Editing a minibinder against an archaeal UspA domain

The target is a UspA domain-containing protein from unclassified Candidatus Altiarchaeales, possibly just one domain of it: MAINTIICATKGSKGCKIAEDKAIEIAKENNSKLIFLYVIDTKFMEKARGGGGWAKDDAVSGLKNIGGVIIDIAKEKAIEMGMSPDDVLTEERNGDIASQIKNSAEEHNADLVVIGHPESDAGFLERHLISKEGTESFVKRLKEKIGCEVMIV

The starting binder has 80 residues: PSSSEIYALFFLAMQIAEDAENKNDDPNSPKNILLRELADDFSDLFARFKKEEEEDEGGGGSEEILEKIKKLLRIFIKAI

In silico complex, binder last:
């Protein structure tokens, strides 16, 4: 089975770093293109804005800057581990996390999506992304939506 | 970047730093000391930004502050 394109969805948590390592290993074994994807969750933005008084666009911009740093670090790691820079891409999307992972997988014709286990770290981002839906429900919804292999590390 | 964007980024960075502190570990572990020092660095940078904005200092100060925030975020993300 050919694994030509891999998407690794990451938010920089400890569990996501394990998934990044696994995605890099698989990409190197298969000479795959690897895309590190950060999804800005619009439901998280609504909750974060609750009593905060920020404009929605400013909160999105702040998360884009954080996400940019996260996926740049992942790309640097992939290159340090031996991948060609031409084979490693970064992408940011915003919206429903499962839907945007699906959309990215479809646009890039991904053969494999690698994600970290949602409960691997306890933190602000993880609490707001996971607690709204629950871990089992999120994983089930993601696997049902995506038309390629999904690996949860 | 607008000043509103910078305020939002500082708030989100500070929330991430507060949430990353491992309350189950020794508060004096090297990791927790580093995380607190990084949180203090964010707070100091934010205080400087507020002071410069209040004094209406011109020039590309907000872009420089954004790059410093990104540098601190990079160190922080690698540490957790």

The site runs along a target helix from D58 to E76, with a largely nonpolar face formed by G62, L63, I66, V69, I70 and I73. Around it lie the target's loop residue W54, a helical patch containing F124, L125 and R127, and K17. The binder meets this surface with its first and third helices. All structures and outcomes here come from a structural model, so they are plausible predictions that no experiment has checked.

Every edit is to the binder and is judged against the parent sequence, meaning the best design so far.

1. With E5N and L12W, predicted binding is reduced. In the parent sequence, binder E5 hydrogen-bonds to target S61 but sits near the like-charged D58, while binder L12 rests on target G62, L63 and I66. The model cannot place the edited binder reliably. Tryptophan may be too bulky here, although the lost glutamate could also matter.

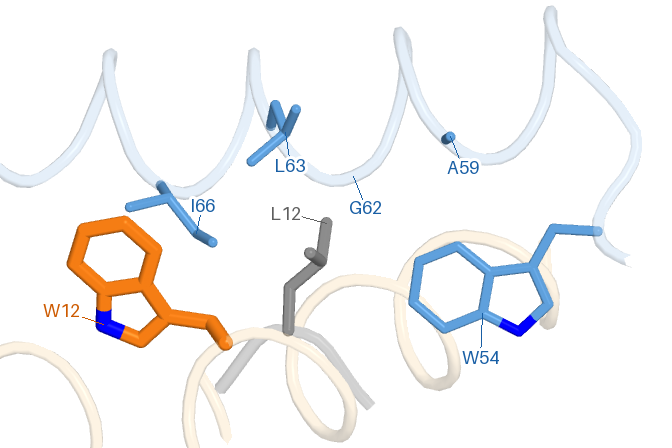
L12W beside target W54, A59, G62, L63 and I66, with the old side chain gray, the new one orange and target residues blue. Dashes in these pictures mark polar contacts in a single prediction; some don't hold up in repeat predictions, and the text doesn't count them.

2. L9Y and L66Q give lower predicted affinity. Binder L9 lies against target G62, N65 and I66, whereas binder L66 only grazes target N65. The new binding mode is uncertain. Glycine lets a neighboring helix approach closely, so tyrosine may not fit where leucine does.

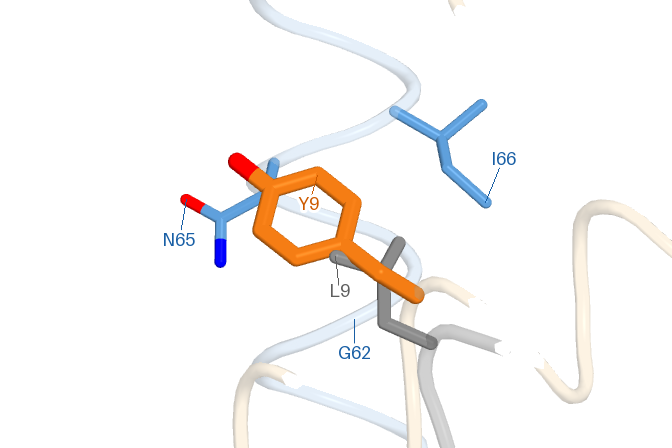
L9Y with target G62, N65 and I66.

3. For I16S with D19I, the predicted effect is negative. Binder I16 covers target I66 and L125, and binder D19 makes a hydrogen bond to the target's F124 backbone and a salt bridge with R127. No dependable arrangement emerges. Serine offers little nonpolar surface and isoleucine can make neither polar interaction, so either edit could be responsible.

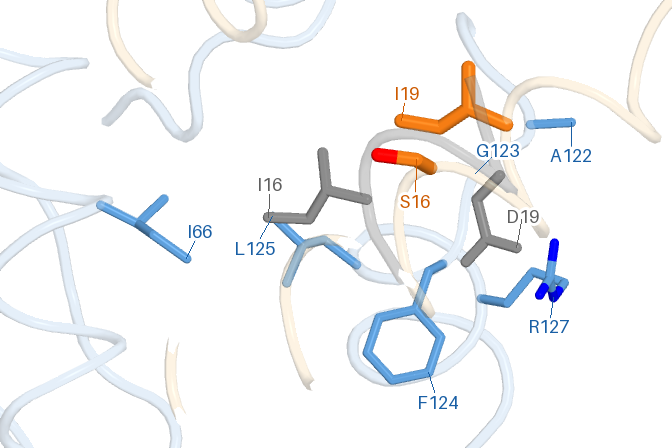
D19I and I16S overlaid on the parent's pose, with target I66, F124, L125 and R127.

4. Combining A8R and A79D reduces predicted binding. Binder A8 tucks against target W54 and D58, and binder A79 just brushes target K17. Both new charges look complementary on paper, yet the model finds no convincing complex. Arginine may simply need more room than position 8 offers.

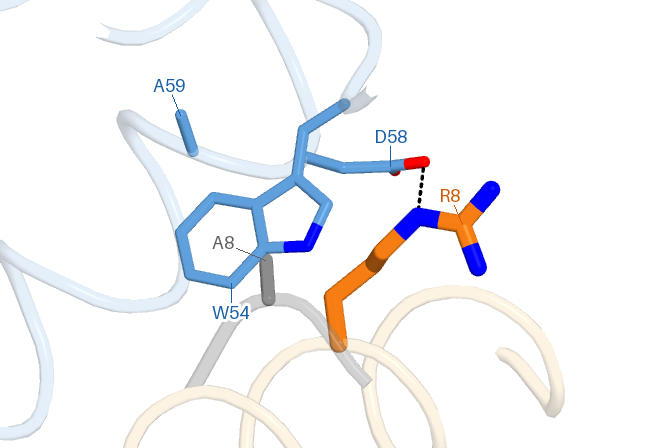
A8R with target W54, D58 and A59.

5. Predicted affinity is lower with S4R and K78N. Binder S4 hydrogen-bonds to target D58, while binder K78 leans on target I73 and bonds to K17 through the backbone. The edited binder's position is unresolved. Asparagine is shorter than lysine and less suited to a helix, which might weaken this end of the interface.

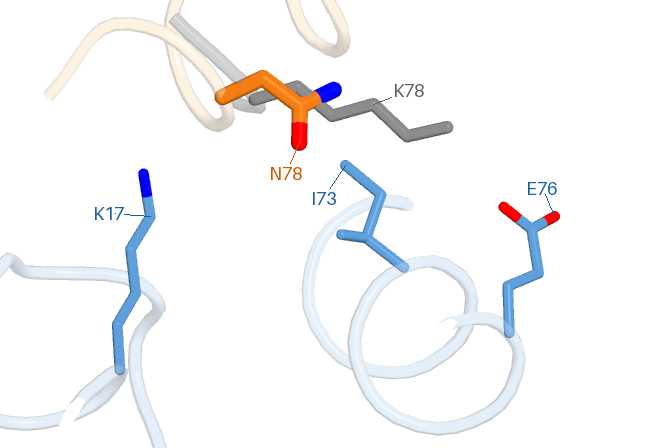
K78N with target K17, I73 and E76.

6. F11L and R48A have a large positive predicted effect. Binder L11 sits against target W54, as F11 does in the parent sequence, and position 48, in the second helix, has no consistent target contact before or after. Binder L12 picks up target F124, while E5 loses its hydrogen bond to target S61. The smaller leucine may let the first helix settle better, but these contacts hardly explain so large a gain. Both edits carry forward.

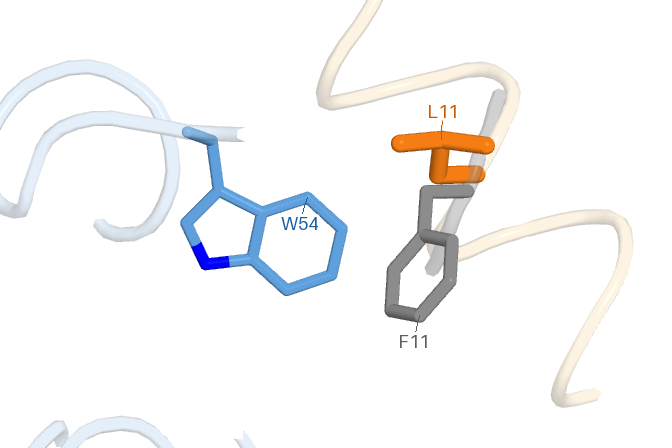
F11L beside target W54.

7. L11E with Q15I leaves predicted binding essentially unchanged. Binder E11 stays against target W54 and adds a hydrogen bond to it, and position 15 switches from target F124 to W54. Binder I77 gains contact with target V69, but D19 loses its salt bridge to target R127. The gains and losses may cancel, and the parent sequence stays.

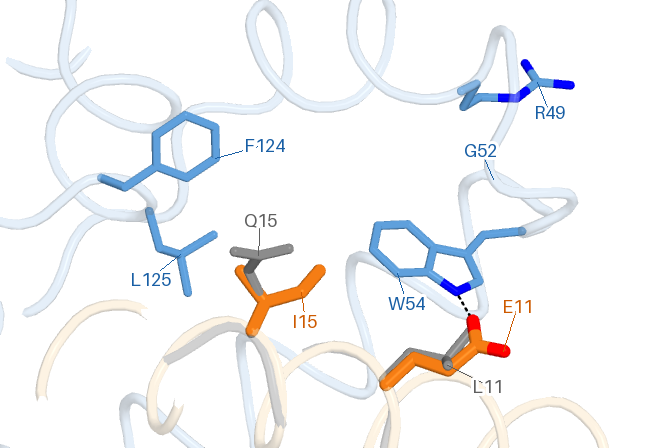
Q15I and L11E with target W54, F124 and L125.

8. L12D, K70R and I77E together sharply reduce predicted binding. In the parent sequence, binder L12 is surrounded by target M45, W54, G62, L63, I66 and F124. Binder K70 meets target N65 and V69, and I77 covers target I70 and I73. The model loses any clear docking position, probably because burying carboxylates against nonpolar surfaces is costly.

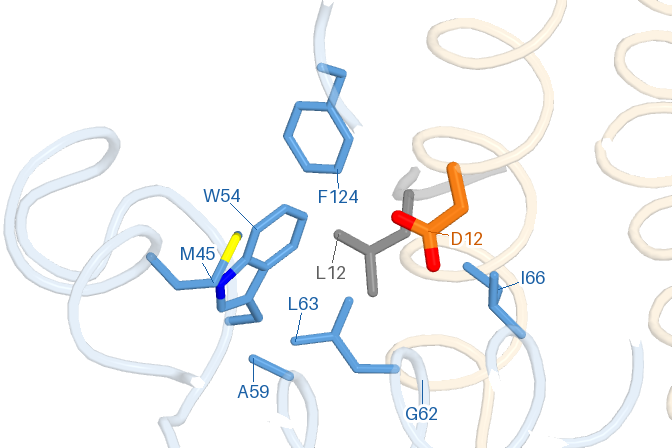
L12D overlaid on the parent's pose, among target M45, W54, L63, I66 and F124.

9. With L11Y, I16M and A79P, predicted affinity is much lower. Binder L11 touches target W54, I16 meets target I66, F124 and L125, and A79 skims target K17. The new contacts cannot be assigned. Tyrosine brings a ring back to position 11 and proline can disrupt the end of the third helix, but this design cannot separate their effects from that of methionine.

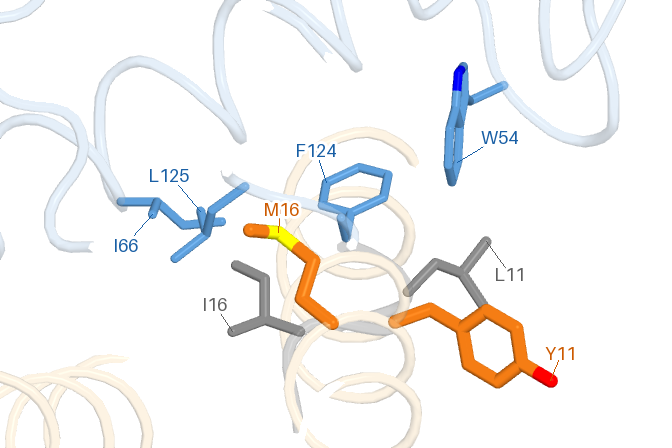
I16M and L11Y overlaid on the parent's pose, with target W54, I66, F124 and L125.

10. L11E and L12M improve predicted binding. Binder E11 again hydrogen-bonds to target W54. Binder M12 keeps leucine's contacts with target W54, G62, L63, I66 and F124, trading M45 for A59. The gain comes even though binder D19 loses its packing against target F124 and its salt bridge to R127. Since L11E also appears in the neutral design 7, a better fit of flexible methionine is a reasonable guess, though not an isolated effect. This becomes the parent sequence.

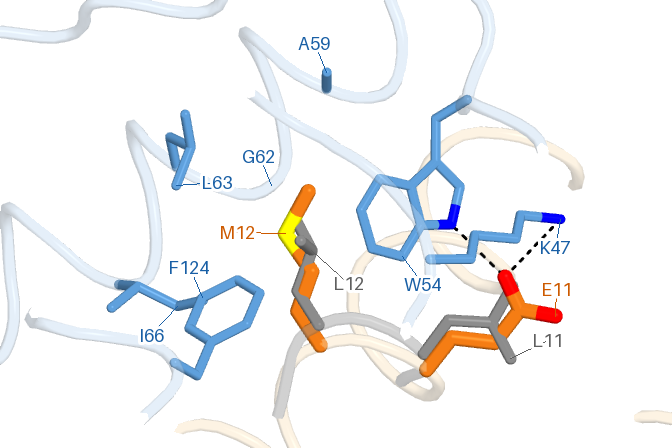
L12M and L11E with target W54, A59, G62, L63, I66 and F124.

11. The predicted effect of A8T, Q15G and I16M is positive. Binder T8 retains alanine's contacts with target W54 and D58, and M16 retains isoleucine's with target I66, F124 and L125. Glycine at 15 all but gives up target F124. Binder M12 shifts from target F124 to L125, and D19 leaves target G123 to regain F124 and the R127 salt bridge. Removing the side chain at 15 may give this patch room to settle. All three edits carry forward, and I16M now looks an unlikely sole cause of the drop in design 9.

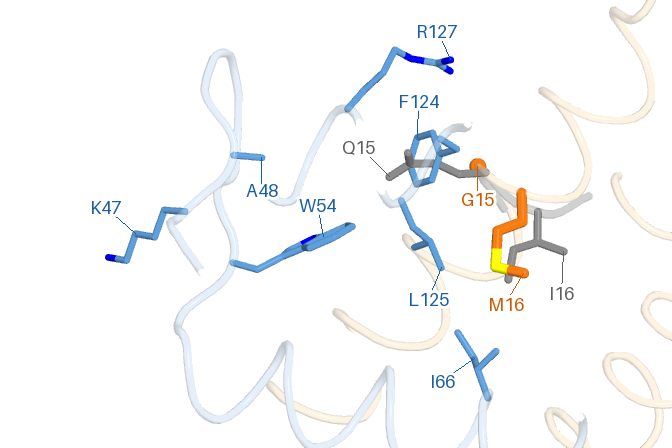
I16M and Q15G with target W54, I66, F124, L125 and R127.

12. Predicted binding falls steeply with L73F, R74M and K78H. Binder L73 sits on target I66 and V69, R74 lies over target V69 and I73 while pairing with E76, and K78 touches target I73. The model offers no trustworthy complex. Methionine cannot keep the salt bridge, and the new rings may crowd the target helix.

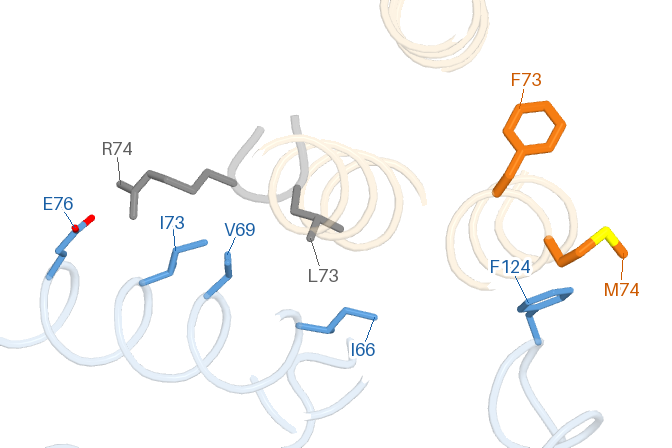
R74M and L73F overlaid on the parent's pose, with target I66, V69, I73 and E76.

13. E11D and I77V make no real difference to predicted affinity. Binder D11 still hydrogen-bonds to target W54 and also rests against it. Binder V77 preserves the contacts with target I70 and I73 and the backbone hydrogen bond to K17. Both positions seem to tolerate a shorter side chain of the same chemistry. The parent sequence is kept.

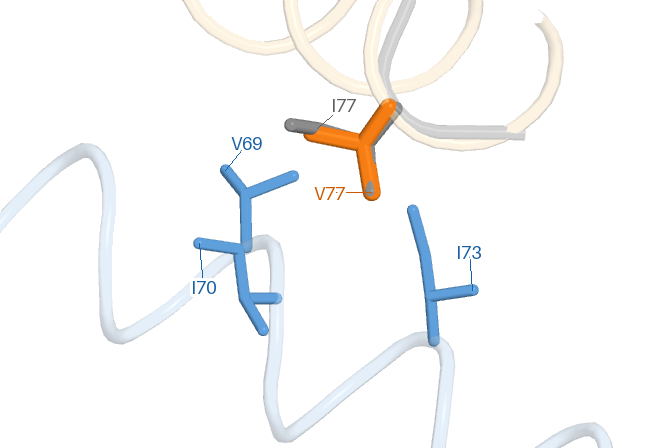
I77V with target V69, I70 and I73.

14. M16Q plus K78L has a strongly negative predicted effect. Binder M16 nestles among target I66, F124 and L125, and K78 lies against target I73. How the edited binder would sit is unclear. Glutamine is close to methionine in size, so its polarity is the likelier problem at 16, though losing the charge at 78 may contribute.

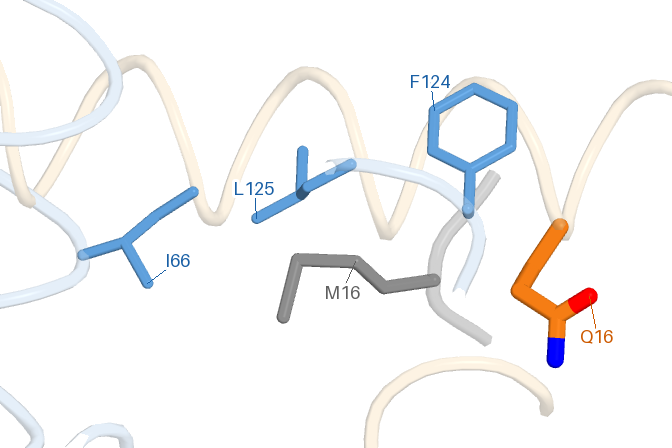
M16Q overlaid on the parent's pose, with target I66, F124 and L125.

15. M12N, K78Q and I80V give far lower predicted affinity. Binder M12 fills the space lined by target W54, A59, G62, L63, I66 and L125. Binder K78 touches target I73, and I80 makes a backbone hydrogen bond to target K17. No reliable placement results. As in design 8, a short polar residue at 12 is a likely liability, though again it is not the only edit.

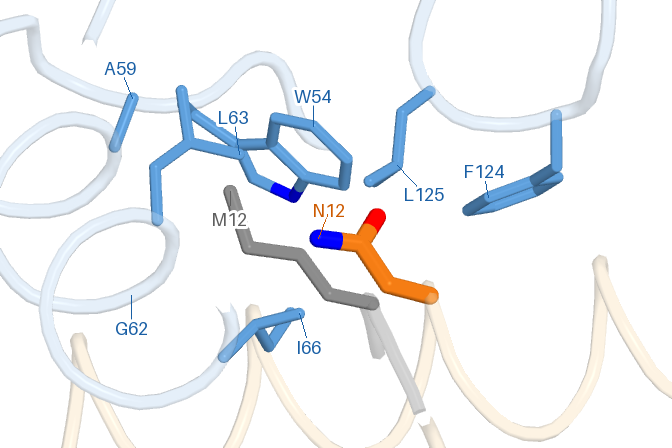
M12N overlaid on the parent's pose, among target W54, A59, G62, L63, I66 and L125.

16. With S4R and G15M, predicted binding is reduced. Binder R4 replaces serine's hydrogen bond to target D58 with a salt bridge, and M15 reaches target A48, W54 and F124. Binder K23 also pairs with target E126, while E5 moves off target D58 and M12 swaps target L125 for F124. The added contacts do not explain the decline, though filling position 15 may undo the fit reached in design 11.

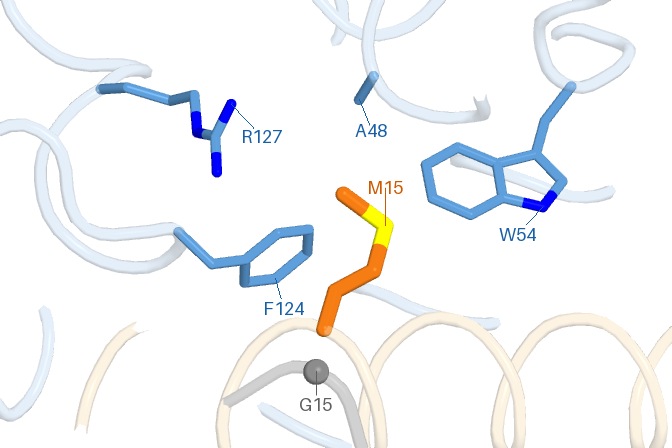
G15M with target A48, W54, F124 and R127.

17. Predicted affinity drops a long way with T8Q, M12L and R74N. In the parent sequence, binder T8 fits against target W54 and D58, M12 occupies the central nonpolar patch, and R74 pairs with target E76. The model cannot settle on a bound arrangement. Leucine serves at 12 in earlier parents, so suspicion falls more on the longer side chain at 8 or the lost arginine at 74.

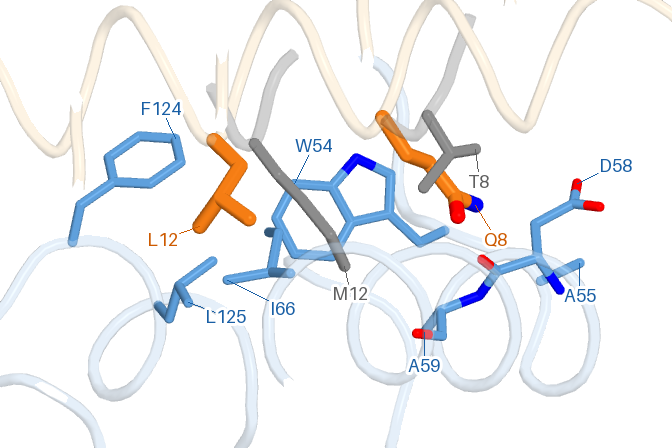
M12L and T8Q overlaid on the parent's pose, with target W54, D58, A59, I66 and L125.

18. L73F with I77R greatly reduces predicted binding. Binder L73 and I77 together cover target I66, V69, I70 and I73, and the edited binder has no well-defined position. Arginine brings charge to that nonpolar strip, as glutamate does in design 8. L73F also appears in design 12, making it suspect too, but it is never tested alone.

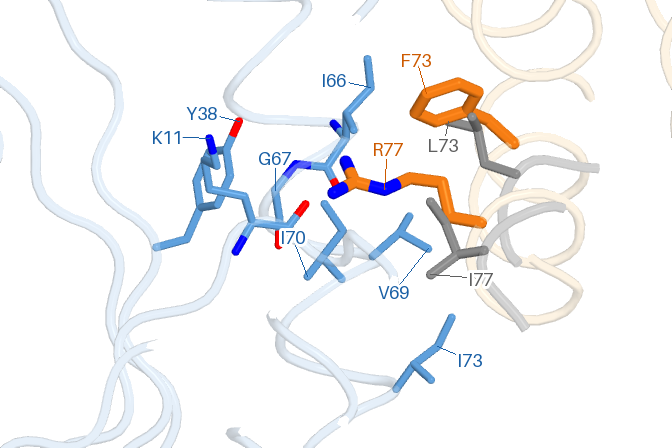
I77R and L73F overlaid on the parent's pose, with target I66, V69, I70 and I73.

19. K78R and I80M leave predicted binding about where it is. Binder R78 keeps the contact with target I73 and adds salt bridges to target E76 and E80. Binder M80 loses the backbone hydrogen bond to target K17 and only skirts G12 and K17. These changes may offset each other, or exposed salt bridges may add little. Neither edit is kept.

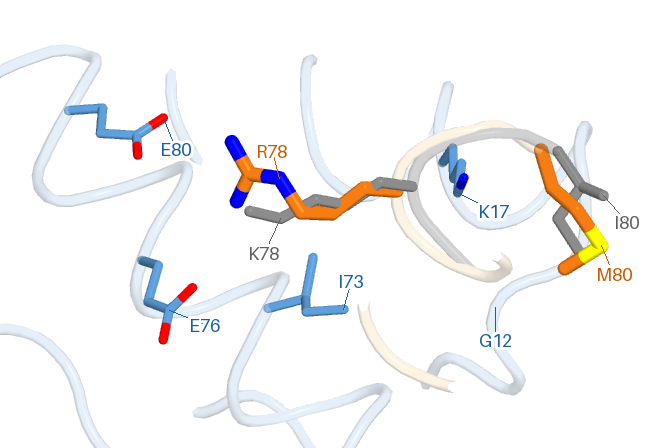
K78R and I80M with target G12, K17, I73, E76 and E80.

The best binder overall is design 11, which differs from the start by A8T, F11E, L12M, Q15G, I16M and R48A. Its predicted binding is greatly improved, and its interface is modelled with confidence.

Final sequence: PSSSEIYTLFEMAMGMAEDAENKNDDPNSPKNILLRELADDFSDLFAAFKKEEEEDEGGGGSEEILEKIKKLLRIFIKAI

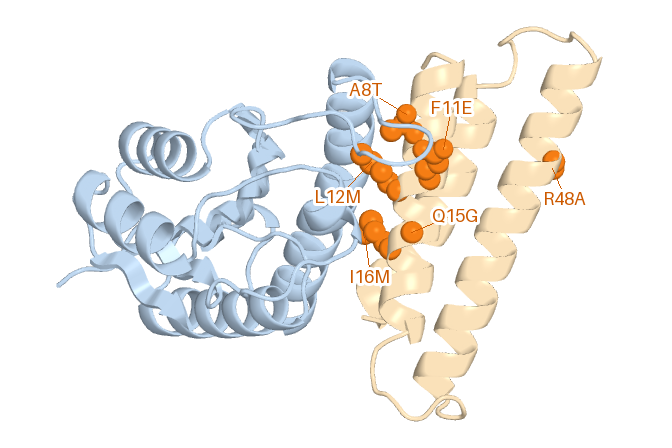
The whole final complex, with the target pale blue, the binder pale orange and side chains that differ from the start as orange spheres.

What the predictions favor against this target is a close-fitting nonpolar center with polar contacts around it. Binder positions 9, 12 and 16 cover the target's G62, L63, I66, F124 and L125, with leucine at 9 and methionine at 12 and 16 in the best design. Leucine at binder 73 and isoleucine or valine at 77 continue that surface over target V69, I70 and I73.

Near target W54, the predictions favor a small residue at binder 8, leucine or a hydrogen-bonding carboxylate at 11, and glycine at 15. At the rim, the best design keeps S4 for target D58, D19 for target R127 and R74 for target E76. Position 78 does best as lysine or arginine, whose long side chains can lie across target I73.

The edits to avoid, judging by the predictions, are polar or charged residues at binder 12, 16 and 77, aromatic rings at 9, 12 and 73, and long side chains at 8. Extra salt bridges at the edge do not reliably raise predicted affinity. Because every design combines edits, each of these preferences is an inference.